Engineer: The target is the toxin Y4kP from Alphaproteobacteria, or possibly one domain of it, and the design is an 85-residue helical minibinder.

Target sequence: MDEIIWLDEALQDLDDIGSYIALDNVVAAEQVVRRIVEAVALLAWHPKIGRLTADEDTRRLVISGTPYIAFYRLRERIEILAIFHASRKWPEHL

Starting binder: SEEKEKEIEKELKKIEEKLKELIEEINEGEDVEEIEEELEKIMEEVSELEKKAKDKHKVVIQIEKLYIKLIQKLVRKKKEKEEKQ

A model of the two together, with the target as the first chain:
């Protein structure tokens, strides 16, 4: 079982996402944030389920039921690097 | 110790249940000032757990703090909207 660690930028991304959705609906905000956290937690059991990106080190995991994608990498712990909206332009090496 | 870790996990589960209940109360149109006070108490509880927590629980605690902040922002916005009307 691999331990998961959220880097500060990923936690900030989660806060930004929750805050944005909460402008319209607090229940939706909590549901989306919880779904992201739960999907990321499953990486402890399936660390390679996310697709490798172009840099061959970072993986991306589509968060089912949301428009969000988690970016992570495998080290001694699973490091969660960022959570982006699927329509967002992200660096080309990803 | 294992007993201390299980106690922290039990308290974190209690906090999650309290937060779920508060979200439901907000949706049902309950008094947001009372909910705001409850959120401040929950944040104090989380802060006390953080002092006891070992590294394995610190991420979970940070996520709980984020949930609380999200709900606090919503309560504040809803309060402002009600005062405007």
């Amino acid at each position: 079982m691999d331990e998961i660690i959220w880097l500060d930028e990923a936690l900030q991304d989660l806060d930004d996402i929750g805050s944005y959705i909460a402008l319209d609906n607090v229940v939706a905000a909590e549901q989306v944030v919880r779904r992201i956290v739960e999907a990321v937690a499953l990486l402890a059991w399936h660390p390679k389920i996310g697709r490798l990106t172009a840099d061959e080190d970072t993986r991306r995991l589509v968060i089912s039921g949301t428009p969000y994608i988690a970016f992570y990498r495998l080290r001694e712990r699973i490091e969660i690097l960022a959570i982006f909206h699927a329509s967002r332009k992200w660096p080309e090496h990803l | 110790s294992e007993e201390k870790e299980k106690e922290i996990e039990k308290e974190l589960k209690k906090i999650e249940e309290k937060l779920k209940e508060l979200i439901e109360e907000i949706n049902e149109g309950e008094d947001v000032e009372e909910i705001e006070e409850e959120l401040e108490k929950i944040m104090e509880e989380v802060s006390e757990l953080e002092k006891k927590a070992k590294d394995k629980h610190k991420v979970v605690i940070q996520i709980e703090k984020l949930y609380i902040k999200l709900i606090q922002k919503l309560v504040r916005k809803k309060k402002e909207k009600e005062e405007k009307q």

Where do they meet?

Analyst: On a mostly helical face of the target, where hydrophobic side chains mix with charged ones such as Asp15, Glu30 and Arg34. The binder uses its first and third helices. Every structure and outcome here is a computed prediction, with no assay behind it.

Engineer: Each mutant is compared with the parent, the best binder design so far. What does E16D do?

Analyst: Glu16, in helix 1, only grazes target Arg34. The mutant is a better predicted binder and becomes the parent. Asp16 forms a salt bridge with that arginine, probably because the shorter side chain holds its carboxylate in a more suitable place.

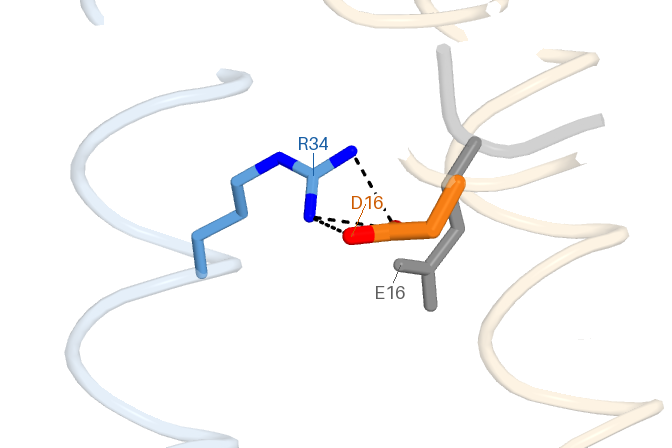
E16D beside target Arg34, with the old side chain gray, the new one orange and target residues blue. These views use one predicted model apiece and draw its polar contacts as dashes; some don't hold up in repeat predictions, and the text doesn't count them.

Engineer: And K20E, L70F and L74V together?

Analyst: Lys20 lies against target Arg34 despite their shared charge. In helix 3, Leu70 touches target Gly18, Glu30 and Val33, and Leu74 touches target Val26. Predicted binding is far weaker. No reliable pose emerges, and the mutations cannot be judged separately.

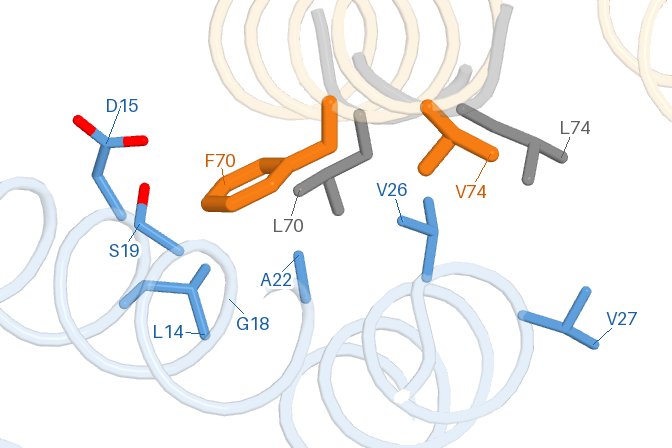
L70F and L74V, laid onto the parent's pose near target Gly18, Ala22 and Val26.

Engineer: What about K73R?

Analyst: Lys73, in helix 3, hydrogen-bonds to target Ser19. Predicted binding is essentially unchanged, so the parent stays. Arg73 only brushes target Ser19 and Val26, while binder Lys77 gains contact with Val26, perhaps offsetting the lost bond.

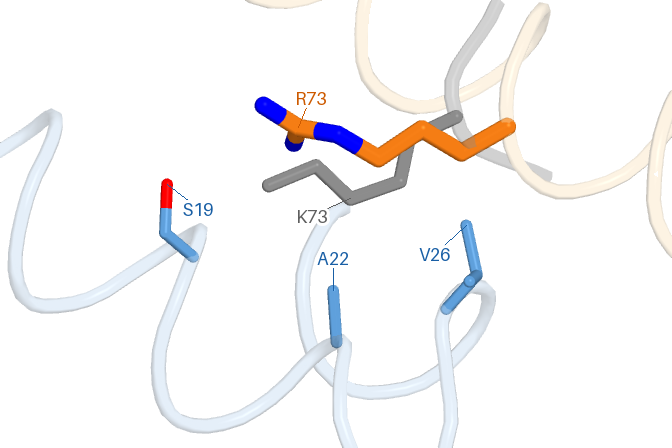
K73R near target Ser19, Ala22 and Val26.

Engineer: L70F on its own?

Analyst: Leu70 sits against target Gly18, Glu30 and Val33. This mutant is a much poorer predicted binder. It has no dependable pose, and I infer that the rigid ring is hard to accommodate as this parent sits on the target.

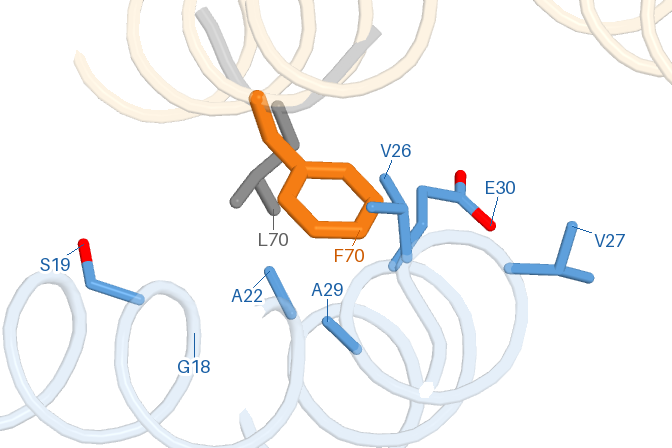
L70F, laid onto the parent's pose near target Gly18, Ala29 and Glu30.

Engineer: What happens with D55G?

Analyst: Asp55, in helix 3, makes a salt bridge with the target's Arg77. Predicted binding becomes much weaker, and the placement is uncertain. Glycine removes the charge and tends to loosen helices, and either effect could matter.

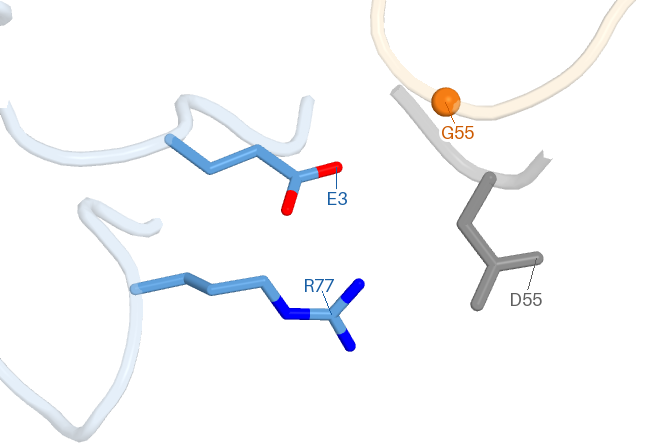
D55G near target Glu3 and Arg77.

Engineer: Suppose K20E and L70F come with S47A.

Analyst: Lys20 touches target Arg34, and Leu70 touches target Gly18, Glu30 and Val33. Ser47, in helix 2, has no lasting target contact. The result is a far poorer predicted binder with no settled pose. L70F alone does as much to this parent, so we learn little about the other two.

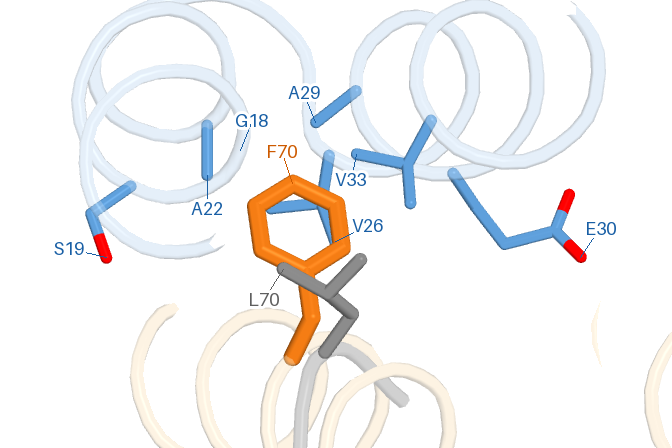
L70F, laid onto the parent's pose near target Gly18, Glu30 and Val33.

Engineer: How about V59F, I63W and K77V, all in helix 3?

Analyst: Val59 rests on target Trp6 and Ile63 on target Val37, while Lys77 hydrogen-bonds to the backbone of target Ala22 and Leu23. Predicted binding is far weaker, without a trustworthy pose. The aromatics may crowd the interface, and valine cannot make those side-chain hydrogen bonds, but neither cause is isolated.

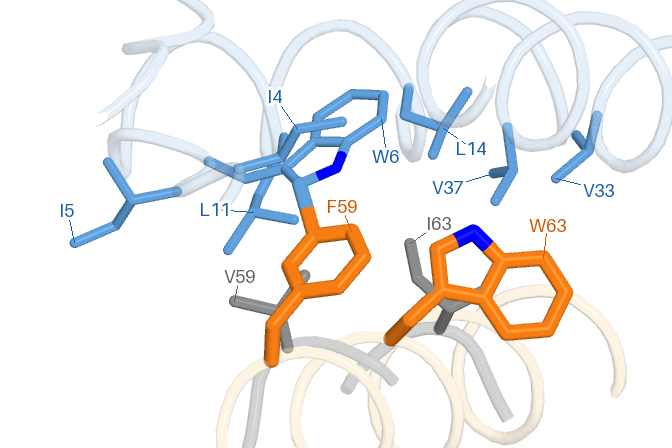
I63W and V59F near target Trp6, Leu11 and Val37.

Engineer: What does I23V do?

Analyst: Ile23, in helix 1, leans on target Glu30. Predicted binding is stronger, and Val23 is carried forward. It hardly reaches Glu30, so added contact doesn't explain the gain. Less bulk beside that carboxylate may let the helices settle more comfortably.

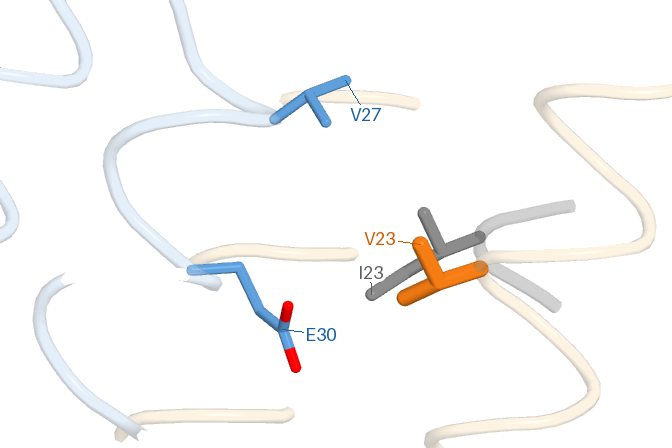
I23V near target Val27 and Glu30.

Engineer: And K77M?

Analyst: Binder Lys77 hydrogen-bonds to the backbone of target Leu23 and lies against target Val26. The mutant is a poorer predicted binder. Met77 just skims target Ala22 and Val26, which in this pose seems too little to replace the hydrogen bond.

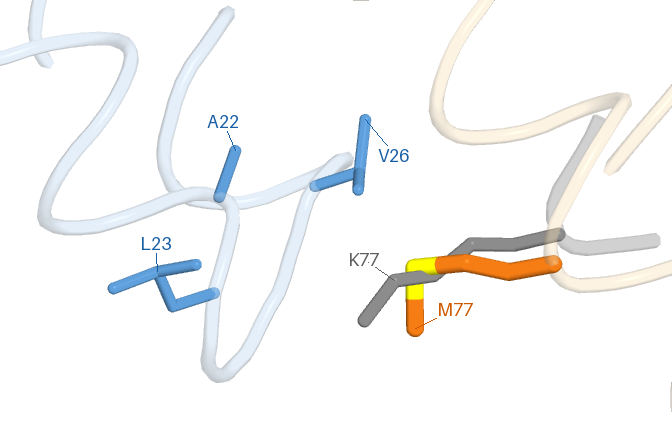
K77M near target Ala22, Leu23 and Val26.

Engineer: What about V23Y?

Analyst: Val23 makes only glancing contact with target Glu30. With tyrosine, predicted binding is weaker. The ring reaches target Val26 and Val27, but the binder shifts. Its Asp16 comes near the like-charged target Glu30, its Lys20 leaves target Arg34, and its Leu66 leaves target Leu14. Binder Asp55 regains its salt bridge and Val59 meets target Val37, yet the ring's bulk apparently costs more than it brings.

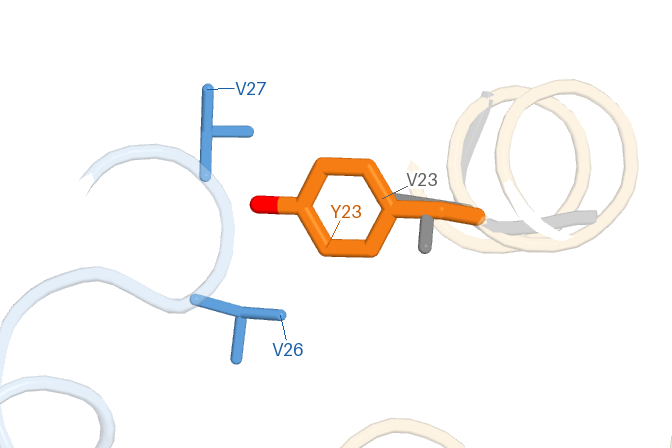
V23Y near target Val26 and Val27, with the old binder laid onto the new pose.

Engineer: And L70R?

Analyst: Leu70 now nestles against target Gly18, Ala29 and Val33. Arginine makes a far poorer predicted binder. No clear pose is found, plausibly because a charge is costly to bury in such a nonpolar patch.

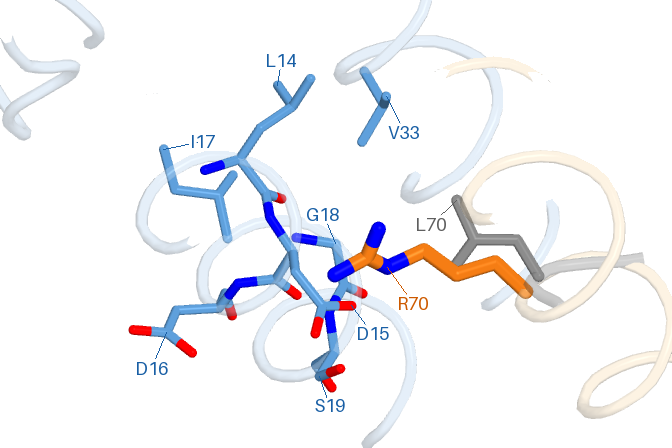
L70R, laid onto the parent's pose near target Asp15, Gly18 and Val33.

Engineer: What if L70F is combined with K73R and L74V?

Analyst: Leu70 occupies that same patch. Lys73 bonds to target Ser19 and touches target Val26, and Leu74 covers target Val26 and Val27. Predicted binding is weaker, and the pose is unresolved. The ring may still fit badly, though the other mutations could contribute.

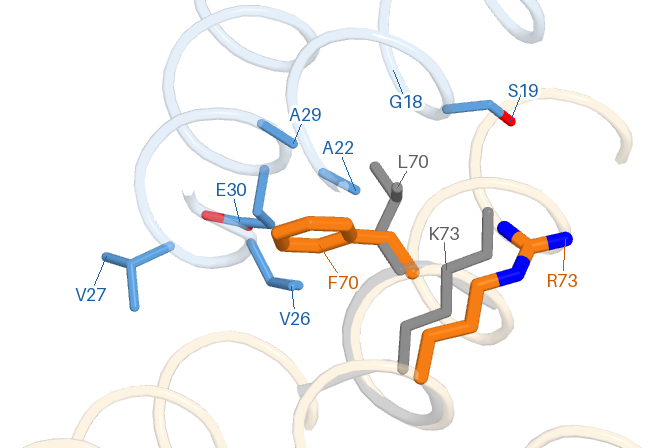
L70F and K73R, laid onto the parent's pose near target Gly18, Ser19 and Val26.

Engineer: How do D16N, L66M and K69R fare?

Analyst: Asp16 forms a salt bridge with target Arg34, and Lys69 forms one with target Asp15. Leu66 touches target Leu14, Asp15 and Val33. The mutant is a much poorer predicted binder and cannot be placed reliably. Losing Asp16's charge is one suspect, but this combination can't single it out.

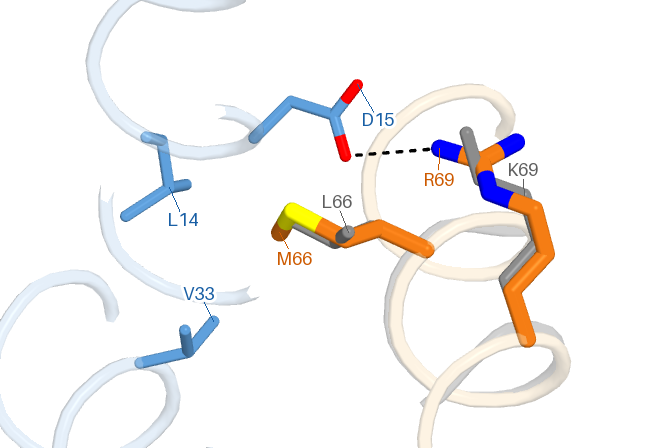
L66M and K69R near target Leu14, Asp15 and Val33.

Engineer: And D55R, K69Q and K73P?

Analyst: Asp55 has no consistent target contact in this parent. Lys69 pairs with target Asp15, and Lys73 contacts target Ser19 and Val26. Predicted binding is much weaker, with no firm pose. Proline could disrupt helix 3, and glutamine gives up a salt bridge, although their shares are unknown.

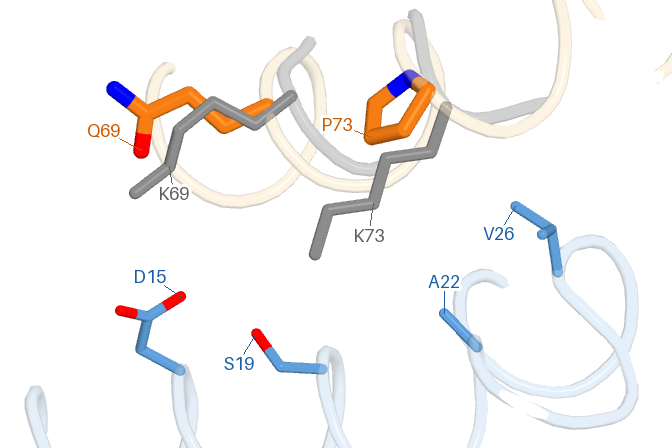
K73P and K69Q, laid onto the parent's pose near target Asp15, Ser19 and Val26.

Engineer: What about Y67L, K77M and E83A, in helix 3?

Analyst: Tyr67 lies on target Val33 and Arg34. Lys77 bonds to the backbone of target Leu23 and touches target Val26, while Glu83 makes no regular contact. This mutant is a far better predicted binder, and all three mutations are kept.

The binder shifts, with Leu67 on target Arg34, Met77 on target Ser19, and Ala83 still uninvolved. Binder Val59 gains target Ala41 and Trp45, and binder Ile26 gains target Val26. Meanwhile binder Ile63 leaves target Val37, and Leu66 leaves target Leu14 and Asp15. The smaller residue at 67 may permit this arrangement, but no mutation can take sole credit. K77M alone weakened predicted binding, so its setting seems to matter.

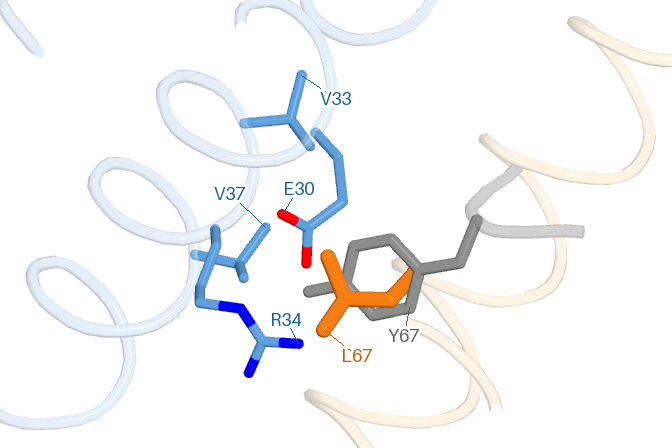
Y67L near target Glu30, Val33, Arg34 and Val37.

Engineer: What does L67N do?

Analyst: Leu67 presses against target Arg34. Predicted binding turns far weaker, and no convincing pose remains. Asparagine is near leucine in size but polar, which suggests the position needs a hydrophobic surface.

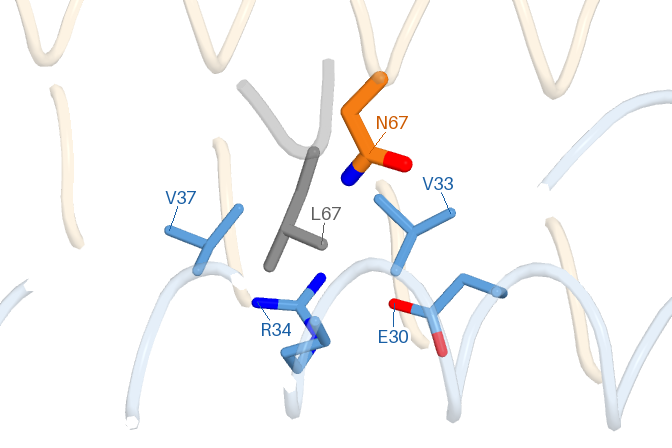
L67N near target Val33, Arg34 and Val37.

Engineer: And D16N by itself?

Analyst: Asp16 still holds its salt bridge with target Arg34. The mutant is a far poorer predicted binder, lacking a reliable pose. Asparagine keeps the shape and drops the charge, so the charge probably matters. Together with the earlier glutamate, this points to a need for both charge and suitable reach.

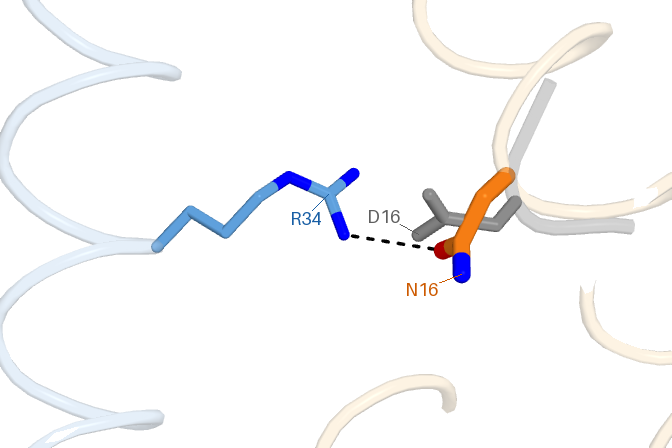
D16N beside target Arg34.

Engineer: What about L70F in this parent?

Analyst: Here Leu70 contacts target Gly18, Glu30 and Val33. Predicted binding is stronger, and the mutation is kept. Phe70 retains those contacts and adds target Ala29, while binder Leu67 gains target Val37 and Lys73 hydrogen-bonds to target Ser19. Glycine and alanine leave a shallow surface that a ring can cover. Since the same mutation fared badly earlier, the shifted pose, or the removal of Tyr67 a turn away, probably makes room for it.

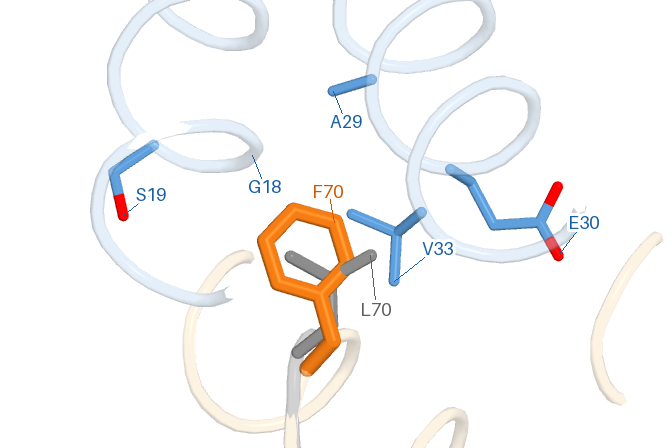
L70F near target Gly18, Ala29, Glu30 and Val33.

Engineer: Which design is best overall?

Analyst: That last mutant, carrying E16D, I23V, Y67L, L70F, K77M and E83A. It is a far better predicted binder than the starting design, and its interface is modelled with confidence.

Final binder: SEEKEKEIEKELKKIDEKLKELVEEINEGEDVEEIEEELEKIMEEVSELEKKAKDKHKVVIQIEKLLIKFIQKLVRMKKEKEAKQ

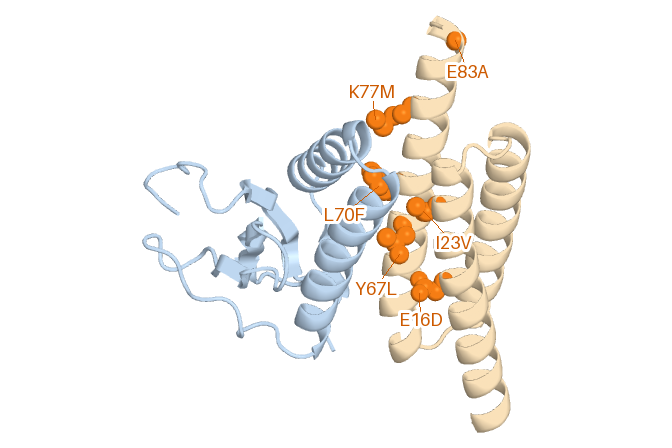
The final complex, with the target pale blue, the binder pale orange and side chains that differ from the start as orange spheres.

Engineer: So what does this target want from a binder?

Analyst: The predictions favor a hydrophobic stripe along helix 3. Binder Val59 meets target Met1, Ala41 and Trp45, Ile63 meets target Glu38 and Ala41, and Leu66 meets target Trp6 and Val37. Leu67 covers target Arg34 and Val37, and Phe70 covers the patch around target Gly18 and Val33. In helix 1, they favor a short acid at 16 facing target Arg34 and a small hydrophobic residue at 23 beside target Val26, Val27 and Glu30.

Polar contacts flank the stripe: binder Gln62 bonds to the backbone of target Ile4, and Lys73 engages target Asp15 and Ser19. Binder Lys20, Asn27 and Met77 also touch the target, though none is shown to be the ideal choice.

The predictions argue against neutralizing position 16, a large ring at 23, asparagine at 67, arginine at 70 and glycine at 55. Phenylalanine at 70 and methionine at 77 appear only in the better designs with Leu67 and the shifted pose, so judge each together with its neighbors.